Designing an antibody Fv against a c-type cytochrome from Hufsiella ginkgonis

Target sequence, possibly one domain of the cytochrome: MTAVYSSCQDSSQLNYAWYYANGKQLYEQHCQNCHNADGSGLGALIPPLTDTVFMKERSGSLPCLVRDGVKGKMIVGGKPFDGEMPGNNKLADIDIAAVLTYVTNSFGNKQGIYETKRVGACVGVR

Starting Fv: VH: QVQLQHSGGGLEQPGGSLRISCAASGFTFSIYAMSWVRQAPGKGLQWVSTISGSGRTIHYADSVRGRFTVSRDTSKNMVYLQMNSLRVEDTALYYCVKQSVQGDFWGQGTLVTVSS VL: DIQMTQSPATLSVSPGETVTLSCRASQSVKGSVAWYRHKAGQAPMILVSGGSRRASGAPARFSGSGYGTEFTLTITSLQSEDFAVYYCLQDDDFPFTFGQGTKVEVK

Backbone model:
Amino acid sequence: MTAVYSSCQDSSQLNYAWYYANGKQLYEQHCQNCHNADGSGLGALIPPLTDTVFMKERSGSLPCLVRDGVKGKMIVGGKPFDGEMPGNNKLADIDIAAVLTYVTNSFGNKQGIYETKRVGACVGVR
Amino acid sequence: QVQLQHSGGGLEQPGGSLRISCAASGFTFSIYAMSWVRQAPGKGLQWVSTISGSGRTIHYADSVRGRFTVSRDTSKNMVYLQMNSLRVEDTALYYCVKQSVQGDFWGQGTLVTVSS
Amino acid sequence: DIQMTQSPATLSVSPGETVTLSCRASQSVKGSVAWYRHKAGQAPMILVSGGSRRASGAPARFSGSGYGTEFTLTITSLQSEDFAVYYCLQDDDFPFTFGQGTKVEVK
């Protein structure tokens, strides 16, 4: 009888783990001070990242929000928010992909790897 | 490191006007909403107003709407509360407040007294 | 407007006791409740935000719980500086509203 050996991890699982771990570090450095460790934000003052509908519907524009920041009013979870979110224009596209992988998989969403090509394709709204 | 330094309090007559100020330091002023909270003698805390980081969105308690105006000057890191048509019931210790997910920070307060 | 109702209005206790203060919202505020201790002559000090997150710098003896409409603050092993007035605040929706306060006083 031939023994069955477990193979190495799937390369997509290793890619995901790399994006997620680096994304968590970037989130802690650039986002957590306002959005909190659990993504809950702050009441009516800072929007939550836990609104899964918003995060899914706006998935394509998330890189623009991270890179360029937010200066306009937006509706999250049915509530208006009109604070300024600073941009992160010194983050490389791969870093934005990593932080978005973390954000879109940690707070009630599970969207998988946020592909770096999606970051480069984003047309920003300032 | 966060500091909120009050100025501008004092005594006024009913119907008069007064501006109180709050100087902020130790944080990125322009991205945080700022609130005014007051406490009348012998009473509890009452929220007065909140101004968004951008200054574009402002909310007031019903008791002060139309009489008080909150504003901010990002170049000077200042929050202002212009109080017009003052009433005796506006007598209170006024606090400016920075709210954050780590907790909020309160200034020491400035006393506004409205009496004849 | 969302009404925040605190109970009890006054609590007479001895140092070292464990106490629980209550705050009820007139409609769901989700987790958006903060708790403050206000000692005479000082600015209010935040103890808890988001219903249950102990604020930076708040002593470990303070813990918050609740979601929706019912919230509690628990103070274990009451210290001399804890004889003060306690307020809850909802910041889920404007206008932001405080409870009327609970006075904790020495027996």
């Amino acid at each position: 009888m031939t023994a069955v050996y477990s193979s190495c991890q799937d390369s997509s699982q290793l890619n995901y783990a790399w994006y997620y771990a680096n994304g968590k570090q970037l989130y802690e450095q650039h986002c957590q001070n306002c959005h909190n460790a659990d993504g809950s934000g702050l009441g009516a003052l800072i929007p939550p990242l836990t609104d899964t509908v918003f995060m899914k519907e706006r998935s394509g524009s998330l890189p623009c929000l991270v890179r360029d920041g937010v200066k306009g009013k937006m509706i999250v979870g049915g509530k208006p928010f009109d604070g300024e979110m600073p941009g992160n224009n010194k983050l490389a596209d791969i870093d934005i992909a990593a932080v978005l992988t973390y954000v879109t998989n940690s707070f009630g969403n599970k969207q998988g790897i946020y592909e770096t090509k999606r970051v480069g394709a984003c047309v920003g709204v300032r | 490191q966060v500091q909120l330094q009050h100025s501008g309090g004092g005594l006024e007559q009913p119907g008069g006007s007064l501006r109180i100020s709050c100087a902020a330091s130790g944080f990125t002023f322009s991205i945080y909403a700022m609130s005014w909270v007051r406490q009348a003698p012998g009473k509890g805390l009452q929220w007065v107003s909140t101004i968004s980081g951008s200054g574009r969105t402002i909310h007031y308690a019903d008791s002060v709407r139309g009489r008080f105006t909150v504003s901010r000057d990002t170049s000077k890191n200042m929050v202002y509360l212009q109080m017009n048509s003052l009433r005796v019931e506006d007598t209170a210790l006024y606090y400016c407040v920075k709210q954050s997910v780590q907790g909020d920070f309160w200034g020491q307060g400035t006393l506004v007294t409205v009496s004849s | 407007d969302i009404q925040m109702t605190q109970s009890p209005a006054t609590l007479s206790v001895s140092p070292g006791e464990t106490v629980t203060l209550s705050c009820r919202a007139s409609q769901s505020v989700k987790g958006s409740v903060a708790w403050y201790r206000h000692k005479a002559g000082q600015a209010p000090m935040i103890l808890v935000s988001g219903g249950s997150r102990r604020a930076s710098g708040a002593p470990a003896r303070f813990s918050g719980s609740g979601y929706g409409t019912e919230f509690t603050l628990t103070i274990t092993s009451l210290q001399s500086e804890d004889f003060a007035v306690y307020y809850c605040l909802q910041d889920d929706d404007f206008p932001f509203t405080f409870g009327q306060g609970t006075k904790v006083e020495v027996k």

The site is mostly loop, centred on target residues Ser40 to Leu45 and Asp82 to Gly87, with Gln32 to Cys34, Asn36, Asp38, Val70, Lys71, Lys79 and Phe81 around them. Heavy- and light-chain residues carry the prefixes H: and L:, and unprefixed residues belong to the target. Numbering is sequential along each chain. All structures and binding effects here are computed, not measured in a laboratory. Each variant is compared with the parent sequence, the best design up to that point.

The first variant has tyrosine in place of H:Ser52, phenylalanine in place of H:Ser54 and tyrosine in place of L:Asp91. H:Ser52 has no stable contact, H:Ser54 rests against Glu84, and L:Asp91 hydrogen-bonds backbone to backbone with Ala44. The combination is predicted to be beneficial and becomes the parent sequence. H:Tyr52 bonds to the Ala44 backbone and lies against Leu45 and Gly83, while H:Phe54 meets Lys71 and Glu84. L:Tyr91 keeps the backbone bond and adds Leu42 and Gly43. The rings probably cover loop surface that the short side chains leave open, though none can be credited individually.

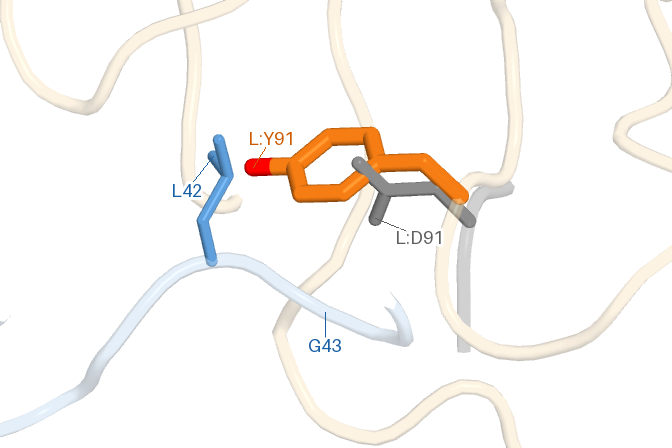
Tyrosine in place of L:Asp91 near Leu42 and Gly43, with the old side chain gray, the new one orange and target residues blue. These views use one predicted model apiece and draw its polar contacts as dashes; the text goes by what most predictions agree on, which may be fewer bonds.

Next comes arginine in place of L:Lys30, which sits in CDR-L1 close to the like-charged Lys79. The mutation is predicted to be neutral and is not kept. Arginine makes contact with Lys79 but is still positive, so any repulsion presumably remains.

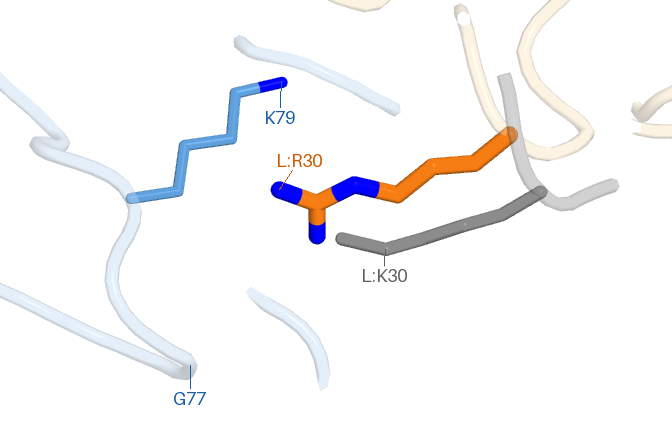
Arginine in place of L:Lys30, with Gly77 and Lys79.

Another variant combines glutamate in place of H:Thr50, asparagine in place of H:Arg56 and histidine in place of L:Arg53. H:Thr50 grazes Leu45, H:Arg56 brushes Lys71 and Glu84, and L:Arg53 forms a salt bridge with Asp38. This set is predicted to be strongly deleterious and is dropped. The complex cannot be modelled reliably, so there are no new contacts to read. A carboxylate beside the hydrophobic Leu45 is one possible cause.

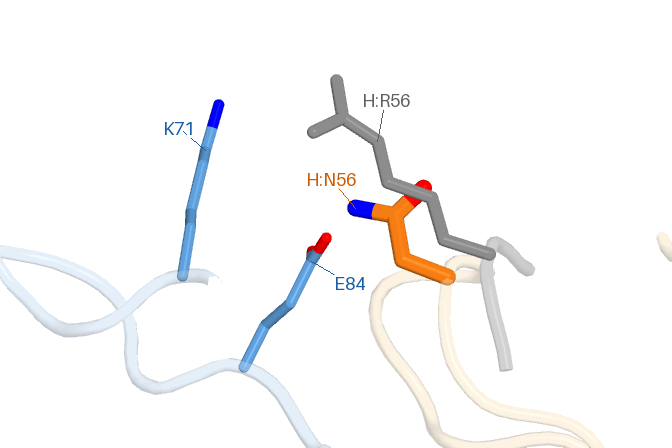
Asparagine in place of H:Arg56, overlaid on the parent's pose, with Lys71 and Glu84.

Serine in place of H:Tyr32 removes a CDR-H1 ring that only skims Asn33. The predicted effect is neutral, and tyrosine stays. Serine makes no lasting contact and a few contacts elsewhere lapse, so the ring appears to contribute little in this background.

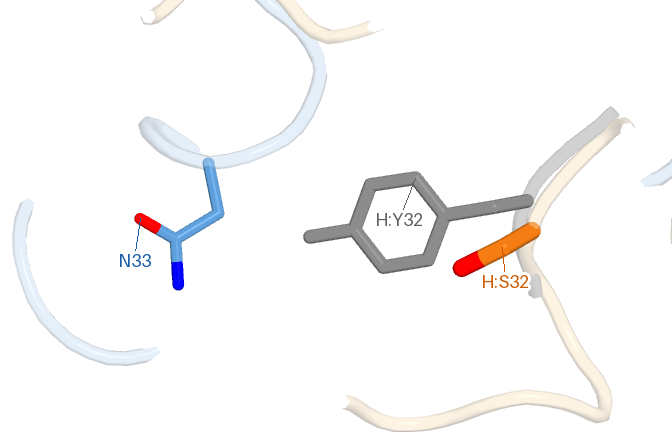
Serine in place of H:Tyr32, with Asn33.

In CDR-H3, phenylalanine in place of H:Gln99 changes a residue lying against Leu45. This is predicted to be beneficial and enters the parent sequence. The ring touches Leu42 and Leu45 only lightly, so its own contacts do not explain the gain. Elsewhere, H:Tyr32 reaches Cys34, and H:Tyr52 meets Glu84 and shifts its backbone hydrogen bond from Ala44 to Leu45. A nonpolar group may suit the leucines better than an amide, or may settle the neighbouring loops.

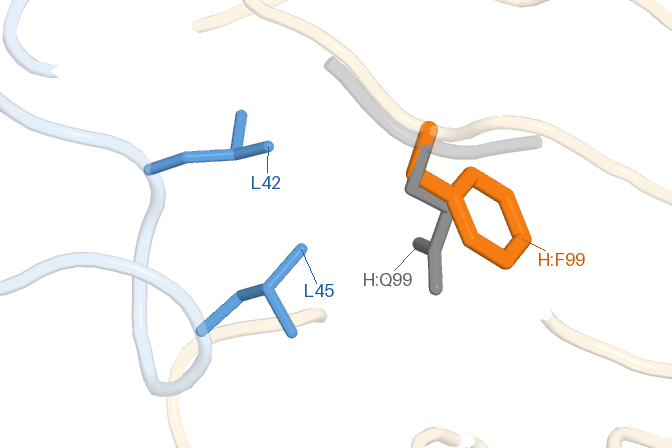
Phenylalanine in place of H:Gln99, with Leu42 and Leu45.

The following variant has threonine in place of H:Ile31, glutamate in place of H:Thr57 and arginine in place of H:Phe99. H:Ile31 rests on Pro86, H:Thr57 lies along Gly83 and Glu84 and hydrogen-bonds to the latter, and H:Phe99 is near the leucines. Together they are predicted to be strongly deleterious, and the parent stands. H:Thr31 bonds to the Glu84 backbone, and H:Arg99 contacts Leu45. H:Glu57 leaves Glu84 for a salt bridge with Lys73, contact with Pro80 and a backbone bond to Asp82. These new polar links apparently cannot offset losing the original hold on Glu84 and Pro86, or placing a charge beside Leu45.

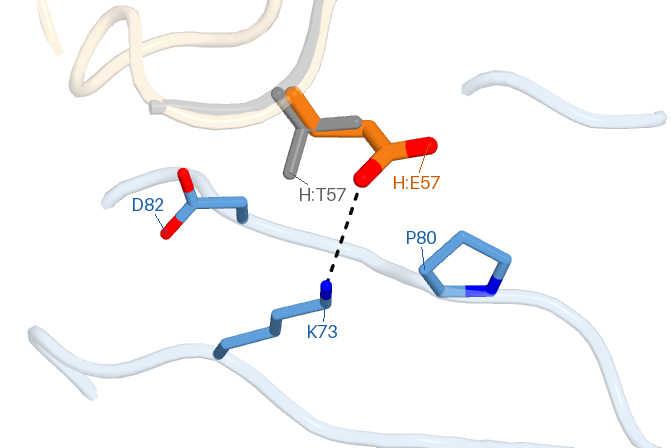
Glutamate in place of H:Thr57, with the parent overlaid on the variant's pose and Lys73, Pro80 and Asp82 shown.

Tryptophan in place of H:Tyr52 enlarges a ring that contacts Leu45, Gly83 and Glu84 and bonds to the Leu45 backbone. It is predicted to be neutral, so tyrosine is retained. Tryptophan covers the same residues without the hydrogen bond, suggesting that aromatic coverage matters more here than the hydroxyl.

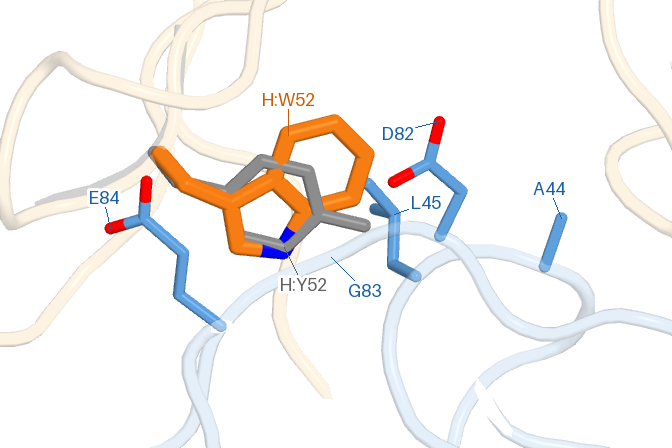
Tryptophan in place of H:Tyr52, with Ala44, Leu45, Asp82, Gly83 and Glu84.

Proline in place of H:Gly53 is paired with tyrosine in place of L:Phe94. The glycine just reaches Glu84, and the phenylalanine sits against Ala44 and Leu45. The pair is predicted to be beneficial, and both mutations are carried forward. H:Pro53 meets Pro86, while L:Tyr94 keeps only Ala44. H:Gly55 gains a backbone bond to Glu84, and H:Tyr52 adds Phe81 and a bond to the Ala44 backbone, although the L:Arg53 salt bridge is lost. Proline may stiffen CDR-H2 in a shape that fits the target loop, but its effect is not separated from the tyrosine's.

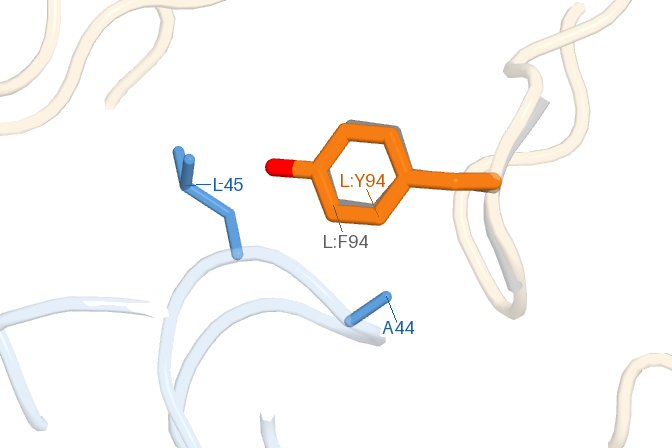
Tyrosine in place of L:Phe94, with Ala44 and Leu45.

The next variant carries leucine in place of H:Ile31, isoleucine in place of H:Gln102 and aspartate in place of L:Tyr91. The old residues respectively contact Pro86, graze Gln32 and Asn33, and cover Leu42 and Gly43. The outcome is predicted to be neutral, and none is adopted. H:Leu31 still meets Pro86, H:Ile102 has no stable partner, and L:Asp91 keeps only its backbone bond with Ala44. The ring at L:91 thus seems dispensable, unless the other mutations compensate.

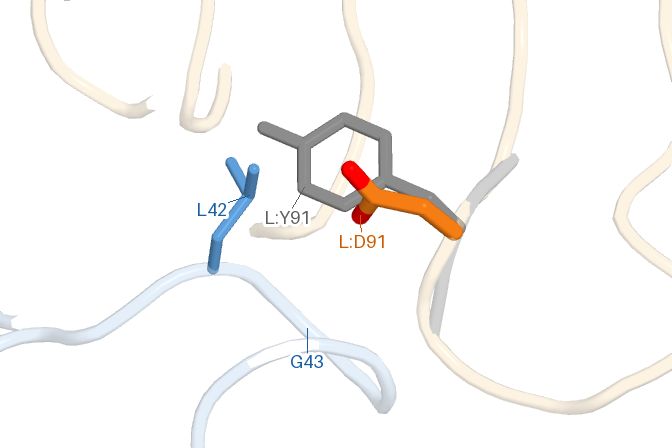
Aspartate in place of L:Tyr91, with Leu42 and Gly43.

Tryptophan in place of H:Phe54 comes with glutamine in place of L:Ser32. The phenylalanine now spans Lys71 and Glu84 to Pro86, and the serine is marginally in contact with Gly43. These mutations are predicted to be neutral and are left out. H:Trp54 extends to Gly69 and Val70 but gives up Met85, and L:Gln32 settles against Gly43. H:Tyr52 loses its Ala44 bond and Phe81 contact, which may cancel the additions.

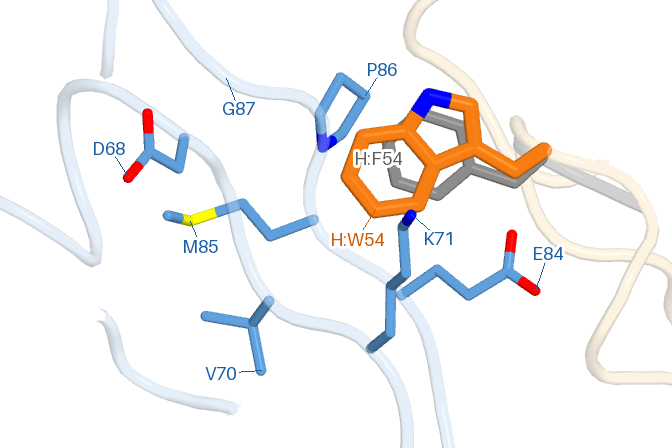
Tryptophan in place of H:Phe54, with Asp68, Val70, Lys71 and Glu84 to Gly87.

A further variant has lysine in place of H:Ala33, which lightly touches Leu45, and lysine in place of L:Tyr91, which lies over Leu42 and Gly43 and bonds to Ala44. The predicted effect is strongly deleterious, so both are discarded. No dependable binding arrangement emerges. Long, positive side chains plausibly fit poorly against this nonpolar loop, though either lysine could be responsible.

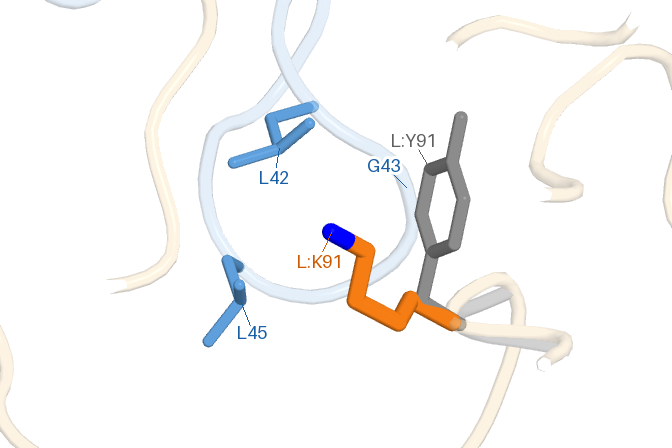
Lysine in place of L:Tyr91, with Leu42, Gly43 and Leu45.

Tryptophan in place of H:Phe54 is also tried alone, changing the ring that covers Lys71 and Glu84 to Pro86. It is predicted to be neutral, and phenylalanine remains. Tryptophan keeps those contacts and adds Gly69 and Val70, while H:Tyr52 loses Phe81. Phenylalanine seems already large enough to cover the useful surface.

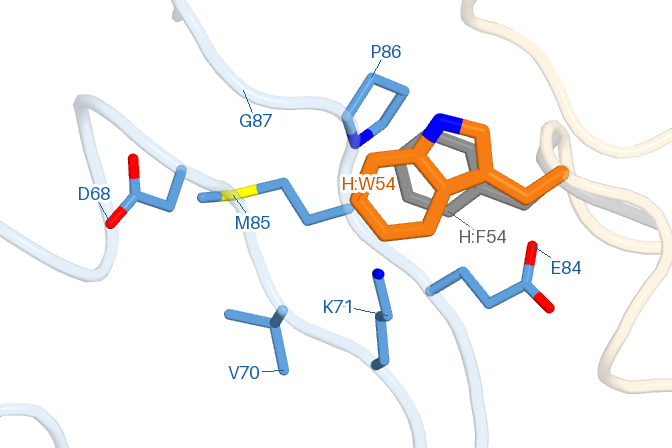
Tryptophan in place of H:Phe54 as a single mutation, with Asp68, Val70, Lys71 and Glu84 to Gly87.

Valine in place of H:Thr57, arginine in place of H:His59 and tyrosine in place of H:Val101 are introduced together. H:Thr57 runs along Asp82 to Glu84 and bonds to Glu84, H:His59 bonds to the Asp82 backbone, and H:Val101 contacts Asn36 and Leu42. This variant is predicted to be strongly deleterious and is set aside. H:Val57 keeps its backbone bond to Glu84 but lacks the side-chain one, H:Arg59 hardly reaches Asp82, and H:Tyr101 trades Leu42 for Gln32 and Asn33. H:Tyr52 also loses its hydrogen bonds. A weakened CDR-H2 network is a likely cause, and the returning L:Arg53 salt bridge does not make up for it.

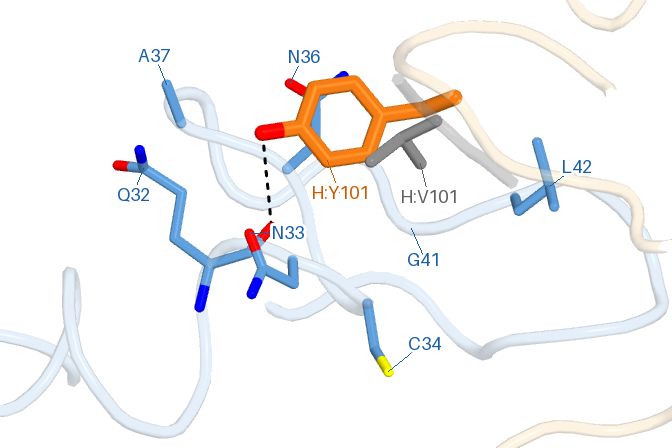
Tyrosine in place of H:Val101, with Gln32 to Cys34, Asn36, Ala37, Gly41 and Leu42.

Glycine in place of H:Pro53 is combined with isoleucine in place of H:Phe54 and glutamate in place of L:Tyr94. These residues touch Pro86, the patch from Lys71 to Pro86's end of the neighbouring loop, and Ala44, respectively. The change is predicted to be strongly deleterious and is not kept. H:Gly53 only brushes Glu84, H:Ile54 retains just its backbone bond to Glu84, and L:Glu94 scarcely meets Ala44. H:Tyr52 again loses its hydrogen bonds. Losing ring contacts on both target loops at once probably explains the drop.

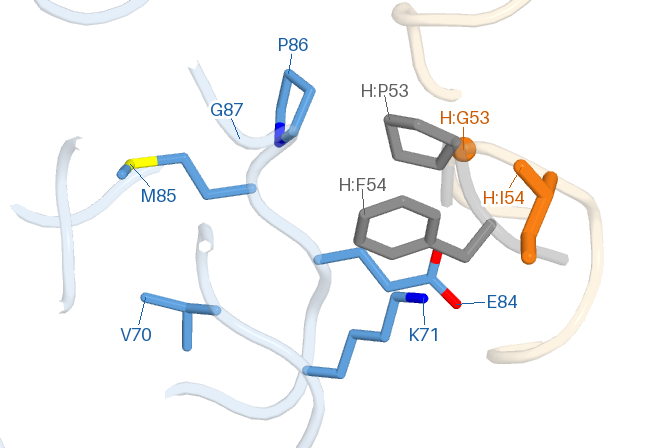
Isoleucine in place of H:Phe54 and glycine in place of H:Pro53, with Val70, Lys71 and Glu84 to Gly87.

The best design overall differs from the start by H:Tyr52, H:Pro53, H:Phe54, H:Phe99, L:Tyr91 and L:Tyr94. It is predicted to be a large improvement, with a confidently modelled interface.

Final Fv: VH: QVQLQHSGGGLEQPGGSLRISCAASGFTFSIYAMSWVRQAPGKGLQWVSTIYPFGRTIHYADSVRGRFTVSRDTSKNMVYLQMNSLRVEDTALYYCVKFSVQGDFWGQGTLVTVSS VL: DIQMTQSPATLSVSPGETVTLSCRASQSVKGSVAWYRHKAGQAPMILVSGGSRRASGAPARFSGSGYGTEFTLTITSLQSEDFAVYYCLQYDDYPFTFGQGTKVEVK

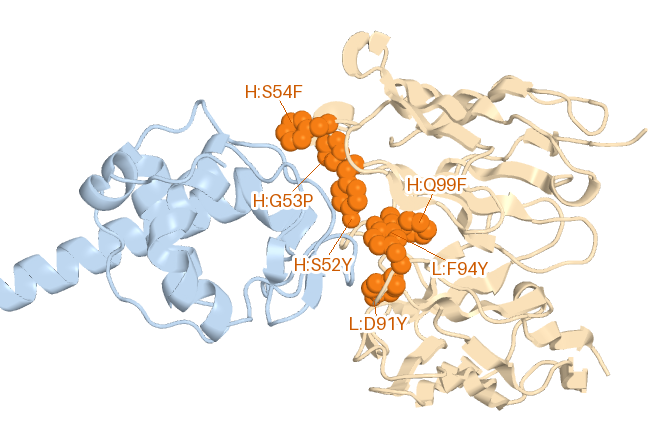
The final complex, with the target pale blue, the binder pale orange and the side chains that differ from the start as orange spheres.

Against this target, the predictions favor a CDR-H2 that follows the Asp82 to Pro86 stretch closely. That means tyrosine or tryptophan at H:52, proline at H:53, phenylalanine or tryptophan at H:54, backbone bonds to Glu84 from H:54 to H:57, and the hydrogen bonding of H:Thr57 and H:His59. Isoleucine or leucine at H:31 covers Pro86. Around Leu42 to Leu45 they favor phenylalanine at H:99, the only gain traced to a single mutation, and aromatic rings at L:94 and L:96. L:91 bonds to Ala44 through its backbone with either tyrosine or aspartate, and L:Asp92 pairs with Lys79.

The predictions disfavor variants that put long charged side chains beside Ala44 and Leu45 or strip CDR-H2 of its rings or side-chain hydrogen bonds, although this evidence comes entirely from combined mutations. Enlarging the rings at H:52 and H:54 brings no predicted gain, and the salt bridge to Asp38 appears optional.